# Editing an Antibody Fv Against a LuxR-Family Response Regulator

The target is a DNA-binding response regulator of the LuxR family, from Bacillota.

Target sequence: MNVIIVDDDRLVVSSLNTILETDPEIRVVGSGYSGAEALHLCQRLCPDLLLIDIRMDGLSGIEAAKRLMNQNPKAKYCF

Starting antibody Fv (HC, heavy chain; LC, light chain; residues numbered sequentially along each chain): VH: EVQLQQSGPVLVKPGASVKISCKASGYTFTTYQMHWVRQSNGKSLEWIGRILPNDGYASYKHNFKDKASLTVDKSSSTAYMELHSLTSEDSAVYYCARNAYIYWGQGTTLTVSS VL: QAVVTQESALTTSPGETVTLTCRSSTGAGGELYAANWVQEKPDHLFTGLIAGTSKRVPGVPARFSGSLIGDKAALTITGAQTEDEAIYFCALIDVLAVVFGGGTKLTVL

The structures, contacts and outcomes described here are computed, not measured: plausible predictions from a structural model that remain unverified.

## 1. HC positions 31, 52, 55 and LC position 34

The first candidate combines HC T31->M/L52->Q/D55->F with LC A34->Q. It ranks worse than the starting design, which stays the current lead. In the lead, HC D55 in CDR-H2 hydrogen-bonds to target Y33, LC A34 in CDR-L1 packs against target T22, and HC T31 and L52 make only light contact. The candidate has no reliable modelled pose, so its new contacts cannot be read. One likely factor is that phenylalanine at 55 cannot replace aspartate's hydrogen bond.

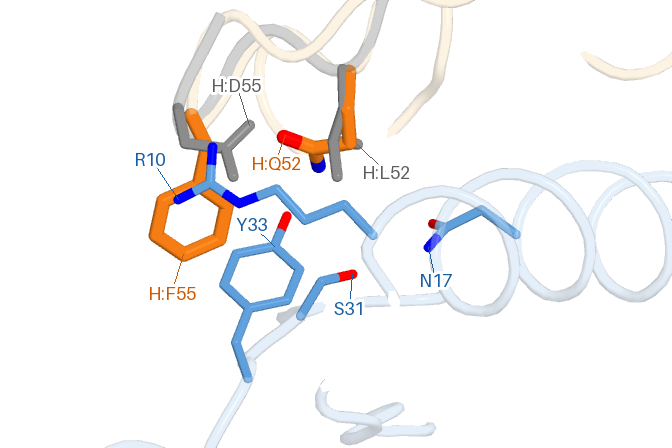
HC D55->F/L52->Q near target R10, N17, S31 and Y33, with old side chains gray, new ones orange and target residues blue. The close-ups each come from a single predicted structure, whose polar contacts are dashed; the text counts only contacts that most of the models share.

## 2. HC positions 50 and 57

This candidate carries HC R50->Y/Y57->W, both in CDR-H2. It is disfavored by the calculation, and the starting design remains the lead. There, R50 hydrogen-bonds to target S14, S15 and T18, while Y57 lies against target R10, L11 and S14. The variant's own pose is too uncertain to interpret. Tyrosine has less hydrogen-bonding capacity than arginine, which may explain part of the loss.

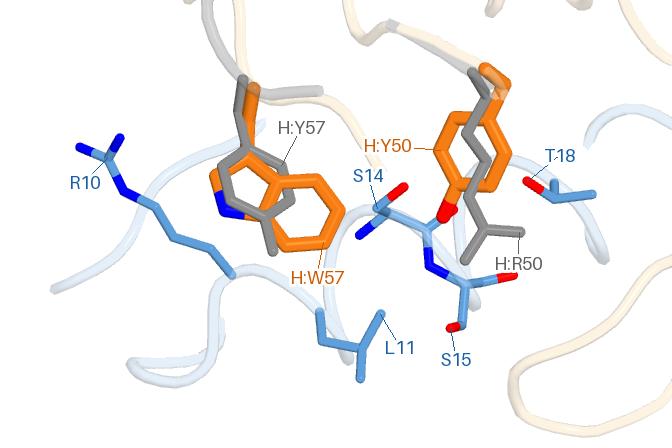
HC R50->Y/Y57->W laid onto the earlier pose, with target R10, L11, S14, S15 and T18.

## 3. HC positions 28, 52, 100 and LC position 96

Here HC T28->N/L52->F/A100->Y joins LC L96->W. The set is inferior by the score and is not carried forward. Before the edits, HC A100 in CDR-H3 packs on target T22; the other three residues only graze the target, T28 at R27, L52 at N17, S31 and Y33, and LC L96 at L11. No dependable pose shows what replaces these contacts. Three of the new side chains are much larger, so crowding is a possible cause.

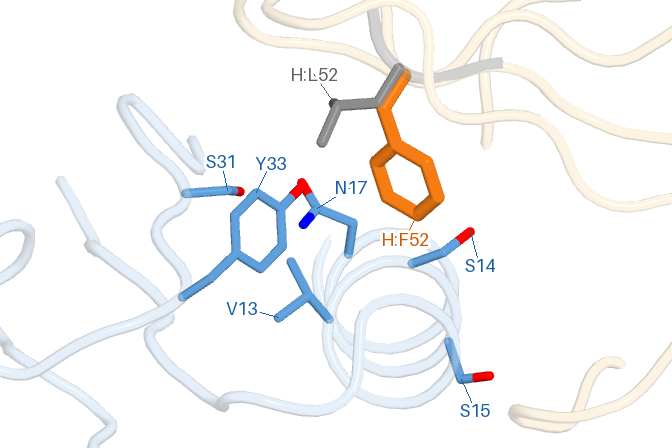
HC L52->F laid onto the earlier pose, with target V13, S14, S15, N17, S31 and Y33.

## 4. HC positions 35, 52, 57 and 59

The next candidate is HC H35->Y/L52->F/Y57->D/S59->Q. It is computed to be unfavorable, leaving the lead unchanged. Y57 supplies the main contact among these positions, covering target R10, L11 and S14; H35 lightly meets T18, and S59 lightly meets L11 and S14. The model gives no trustworthy pose for the replacements. Aspartate's small, charged side chain probably suits L11 less well than an aromatic ring, though four edits changed together.

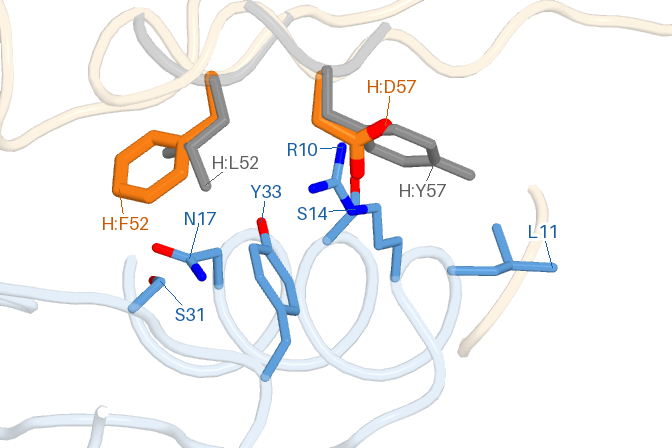
HC Y57->D/L52->F laid onto the earlier pose, with target R10, L11, S14, N17, S31 and Y33.

## 5. HC positions 50 and 57 again

HC R50->H/Y57->T revisits two CDR-H2 positions. The candidate ranks worse than the lead and is set aside. It puts at risk R50's hydrogen bonds to target S14, S15 and T18, and Y57's packing on R10, L11 and S14. The new contacts are again unresolved. Threonine is smaller than tyrosine and has no ring, so it likely covers less of this surface.

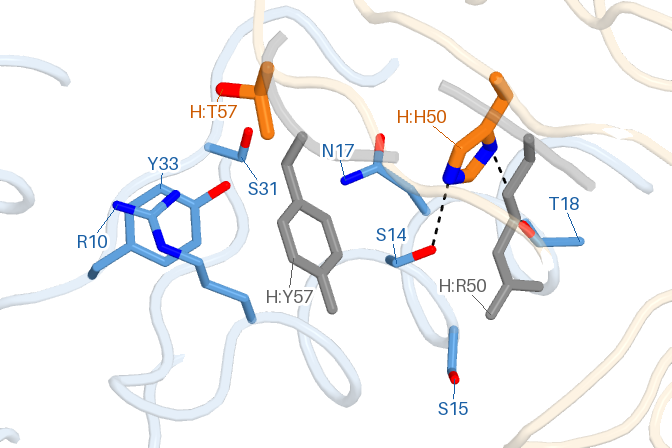
HC R50->H/Y57->T with target R10, S14, S15, N17, T18, S31 and Y33.

## 6. HC positions 33, 55, 102 and LC position 52

This candidate has HC Q33->S/D55->N/I102->L and LC G52->R. The calculation disfavors it, so the starting design is kept. In CDR-H1, HC Q33 is a hub: its side chain hydrogen-bonds to target S14 and T18, and its backbone to E21. LC G52 in CDR-L2 shares a backbone hydrogen bond with target T22, whereas HC I102 has no steady contact. The variant's pose is unreliable. Serine is shorter than glutamine and may not reach the same partners.

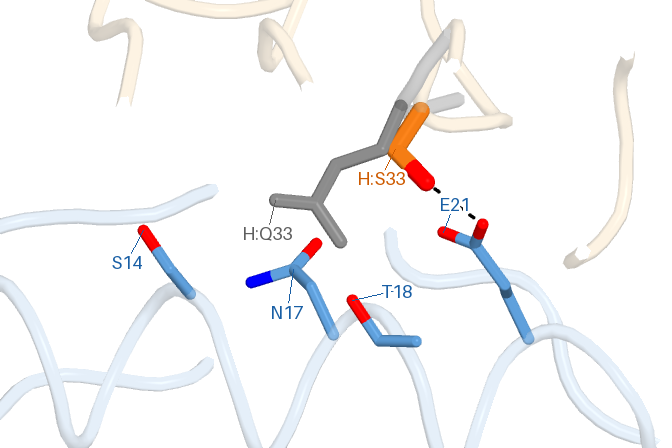
HC Q33->S with target S14, N17, T18 and E21.

## 7. HC positions 52 and 57

HC L52->Q/Y57->F is the next candidate. It is superior by the score and becomes the current lead. Q52 now packs on target S14 and N17 and hydrogen-bonds to N17, where L52 had only light contact. F57 keeps Y57's packing on R10, L11 and S14. The polar amide of glutamine plausibly suits N17 better than leucine does. Still, L52->Q also appeared in the first candidate, so its value may depend on its companions.

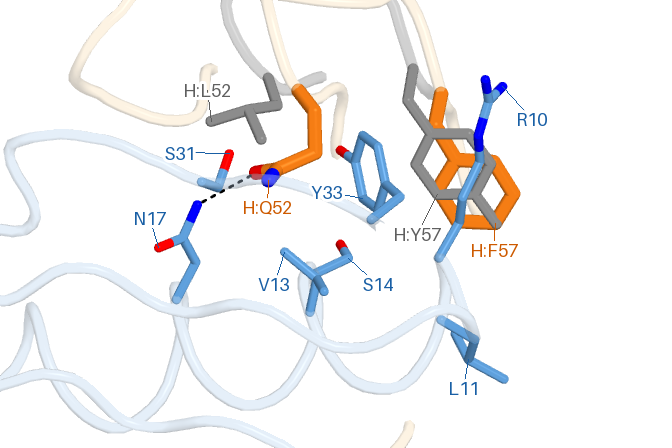
HC Y57->F/L52->Q with target R10, L11, V13, S14, N17, S31 and Y33.

## 8. HC positions 52 and 55

HC Q52->L/D55->A is built on the new lead. It is computed to be unfavorable, and the lead stands. Q52 bonds to target N17, and D55 now forms a salt bridge with target R10 as well as a hydrogen bond to Y33. The candidate's contacts cannot be resolved, but neither leucine nor alanine has a side chain able to make such polar contacts, a probable reason for the drop.

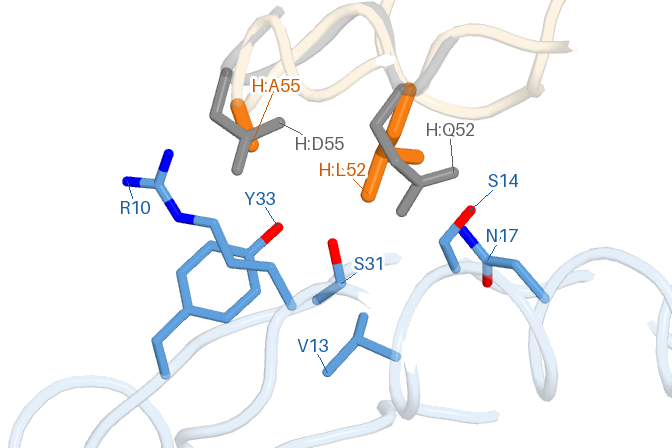
HC Q52->L/D55->A laid onto the earlier pose, with target R10, V13, S14, N17, S31 and Y33.

## 9. LC positions 52 and 55

Both edits, LC G52->T/K55->R, fall in CDR-L2. The candidate is inferior by the score and is not adopted. T52 trades glycine's backbone bond with target T22 for side-chain hydrogen bonds to T22 and D23. R55 retains K55's packing on D23 and P24 and its salt bridges with D23 and E25. These contacts look at least as rich as before, so they do not explain the result.

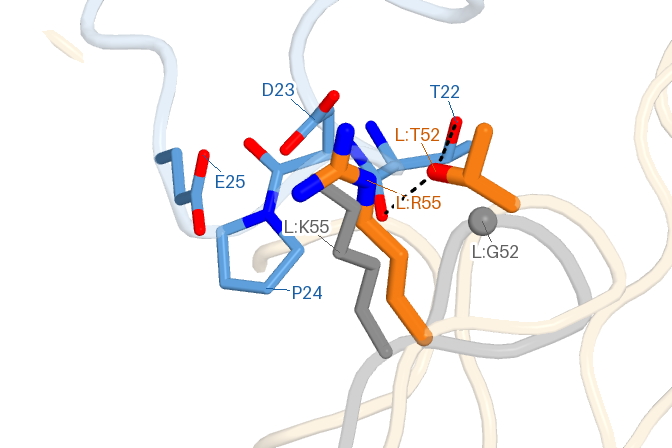
LC K55->R/G52->T with target T22, D23, P24 and E25.

## 10. HC positions 32, 54 and LC positions 34, 94

This candidate joins HC Y32->R/N54->H to LC A34->L/D94->S. It is favored by the calculation and replaces the lead. R32 in CDR-H1 hydrogen-bonds to the backbone of target P24 and I26, where Y32 made only light contact. H54 in CDR-H2 packs on G30 and S31 and hydrogen-bonds to S31. LC L34 packs on I19 instead of T22, while position 94 has no steady contact before or after. Some contacts disappear, including LC G52's backbone bond with T22. The added polar contacts may outweigh them, but no single edit can be credited.

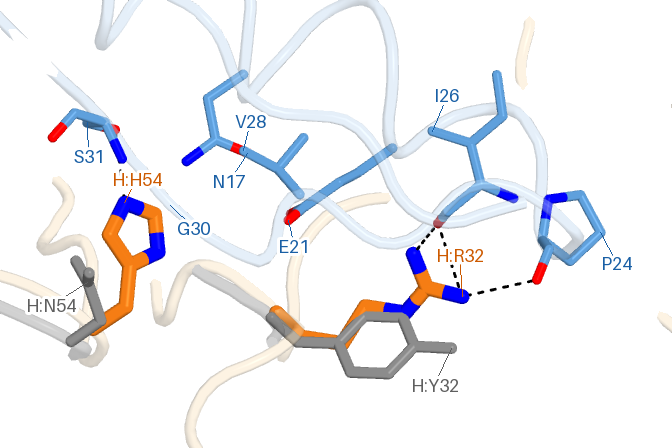
HC N54->H/Y32->R, with the old binder laid onto the new pose, and target N17, E21, P24, I26, V28, G30 and S31.

## 11. HC position 59 and LC positions 52, 93, 95

HC S59->Y is combined with LC G52->A/I93->N/V95->S. The candidate ranks worse, so the lead is retained. Y59 gains packing on target L11, and A52 behaves much like G52. In CDR-L3, N93 only lightly meets T18, where I93 packed firmly; S95 keeps the backbone hydrogen bond to S15. Swapping greasy isoleucine for polar asparagine may weaken the packing here.

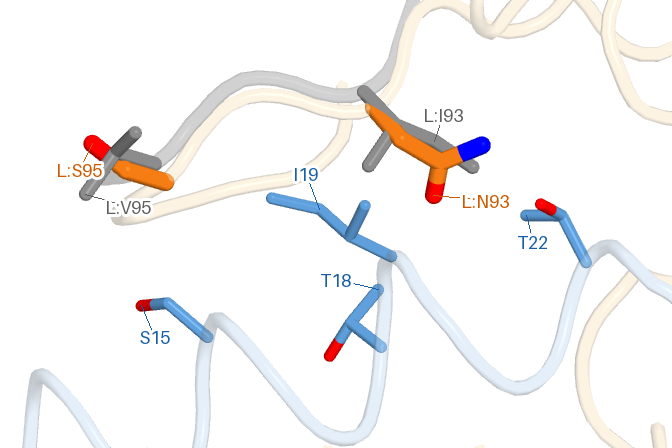
LC I93->N/V95->S with target S15, T18, I19 and T22.

## 12. HC positions 31, 50, 59 and LC position 95

The set is HC T31->K/R50->N/S59->K with LC V95->L. It is disfavored by the calculation and goes no further. N50 keeps a hydrogen bond to target T18 but loses those to S14 and S15. K59 packs on L11 and bonds to S15, and L95 adds packing on S15 and L16. K31, however, sits close to target R27, and repulsion between these like charges is a likely cost.

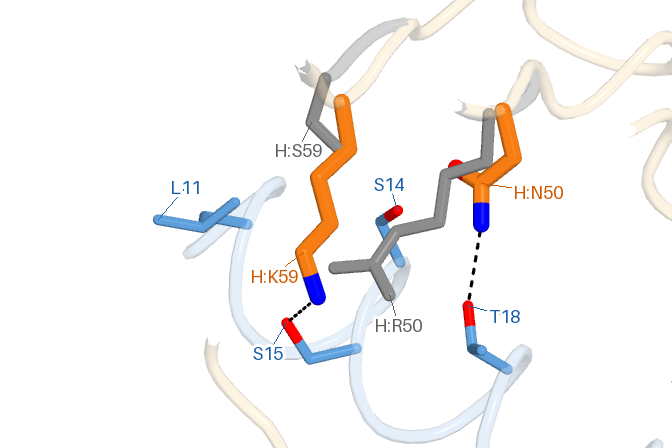
HC R50->N/S59->K, with the old binder laid onto the new pose, and target L11, S14, S15 and T18.

## 13. HC position 99 and LC position 95

HC N99->G and LC V95->L make up this candidate. It is computed to be favorable and becomes the lead. G99 in CDR-H3 gives up N99's hydrogen bonds and packing at target T18 and E21. In CDR-L3, L95 keeps the backbone bond to S15 and packs on S15, L16 and I19. Leucine's larger greasy side chain probably helps there, but the two edits are not separated.

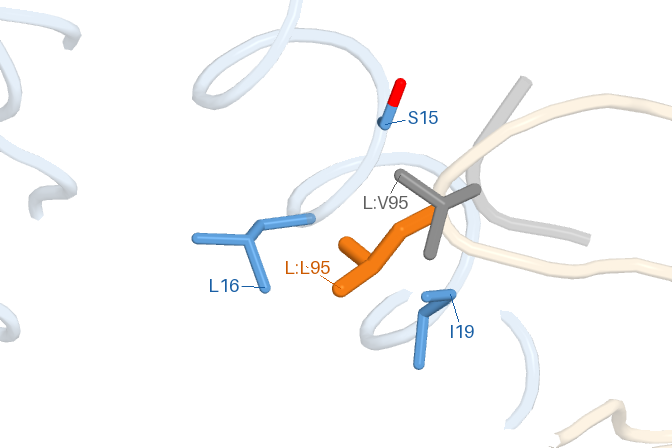
LC V95->L with target S15, L16 and I19.

## 14. HC position 54 and LC positions 33, 34, 95

HC H54->N accompanies LC Y33->Q/L34->A/L95->V. The candidate is inferior by the score, and the lead holds. N54 barely meets target G30 and S31, losing H54's packing and hydrogen bonds. V95 keeps its backbone bond to S15 but not L95's packing. Q33 gains packing on I19, and A34 still touches T22. Smaller side chains at 54 and 95 may simply cover less of the target.

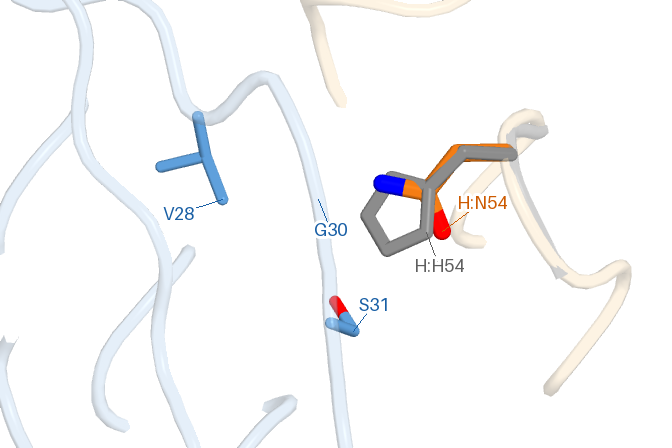
HC H54->N, with the old binder laid onto the new pose, and target V28, G30 and S31.

## 15. HC positions 54 and 100

This candidate carries HC H54->W/A100->P. It ranks far worse than the lead, which is unchanged. W54 packs on target N17 and loses every contact H54 made with G30 and S31. P100 packs more closely on E21 and T22, yet R32 loses its hydrogen bonds to the backbone of P24 and I26. Tryptophan's bulk may be hard to fit beside S31.

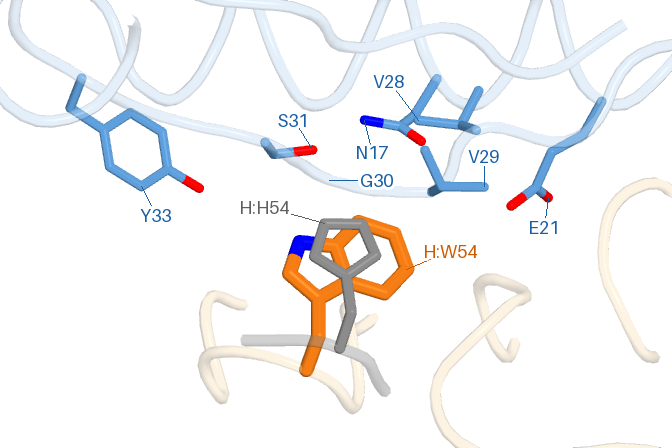
HC H54->W with target N17, E21, V28, V29, G30, S31 and Y33.

## 16. HC positions 35 and 52

HC H35->T/Q52->F is tried next. By the score it is far inferior, and the lead survives. H35 packs on target T18, while Q52 packs on S14 and hydrogen-bonds to N17 and S31. The variant's pose is not dependable. Phenylalanine's side chain cannot hydrogen-bond, which plausibly matters beside N17 and S31.

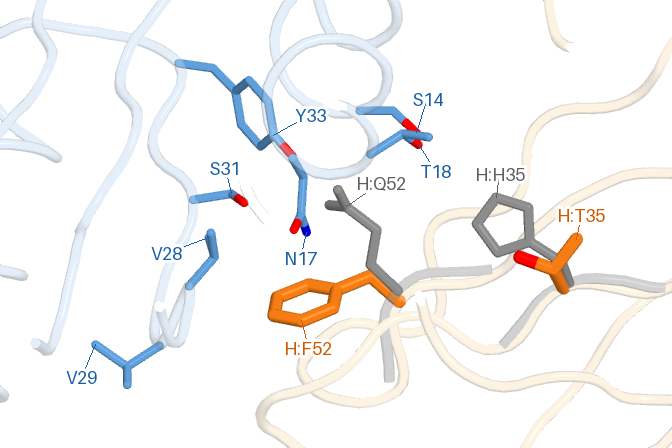
HC Q52->F/H35->T laid onto the earlier pose, with target S14, N17, T18, V28, V29, S31 and Y33.

## 17. HC positions 31, 32, 54 and LC position 95

The last candidate is HC T31->S/R32->Y/H54->N with LC L95->V. It is computed to be unfavorable and is not carried forward. S31 hydrogen-bonds to target R27, but Y32 keeps only the packing on E21, without R32's bonds to P24 and I26. N54 retains one bond to S31, and V95 loses packing on S15 and L16. The loss of polar contacts at 32 and 54 is a reasonable, unisolated explanation.

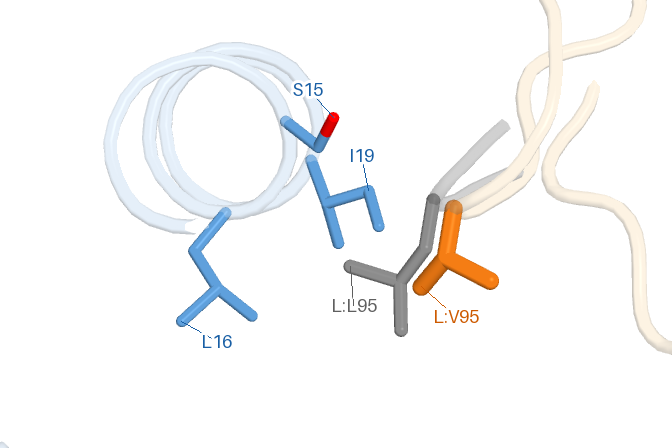
LC L95->V with target S15, L16 and I19.

## The final design

The candidate from Trial 13 is the overall best, and is predicted to be far better than the start. It carries HC Y32->R/L52->Q/N54->H/Y57->F/N99->G and LC A34->L/D94->S/V95->L. Confidence in its modelled interface is moderate.

Final design: VH: EVQLQQSGPVLVKPGASVKISCKASGYTFTTRQMHWVRQSNGKSLEWIGRIQPHDGFASYKHNFKDKASLTVDKSSSTAYMELHSLTSEDSAVYYCARGAYIYWGQGTTLTVSS VL: QAVVTQESALTTSPGETVTLTCRSSTGAGGELYLANWVQEKPDHLFTGLIAGTSKRVPGVPARFSGSLIGDKAALTITGAQTEDEAIYFCALISLLAVVFGGGTKLTVL

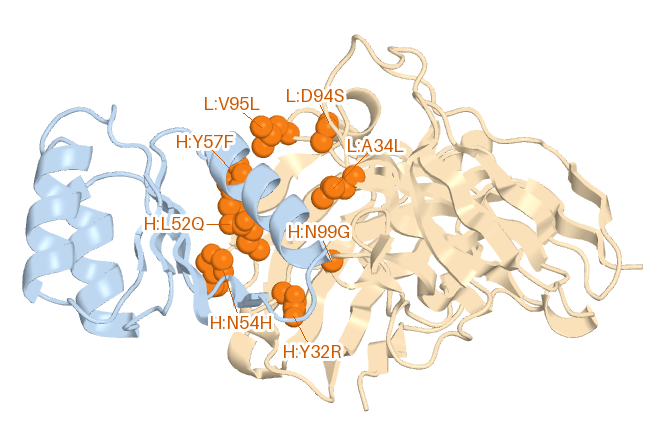
The whole final complex, target pale blue and binder pale orange, with side chains that differ from the start shown as orange spheres.

## What this target wants from a binder

The predictions favor a heavy chain that meets the target's polar surface with matching polar groups. HC Q33 and R50 hydrogen-bond around S14 and T18, and every candidate that replaced either one ranked worse. Position 52 favors glutamine, near N17 and S31, over leucine or phenylalanine. Arginine at 32 and histidine at 54 appear useful for reaching P24, I26 and S31, though they arrived together. D55 is best left acidic, near Y33 and R10.

Position 57 favors an aromatic ring against R10 and L11: phenylalanine is retained, while tryptophan, aspartate and threonine appear only in losing sets. On the light chain, greasy side chains suit positions 93 and 95, near I19 and L16; leucine at 95 also appeared in one losing set, so its benefit is tentative.

The predictions advise against added positive charge beside R27, bulk at HC 54, and changes at LC 52 or 55. Most edits were tested in combination, so these remain leads to test one at a time.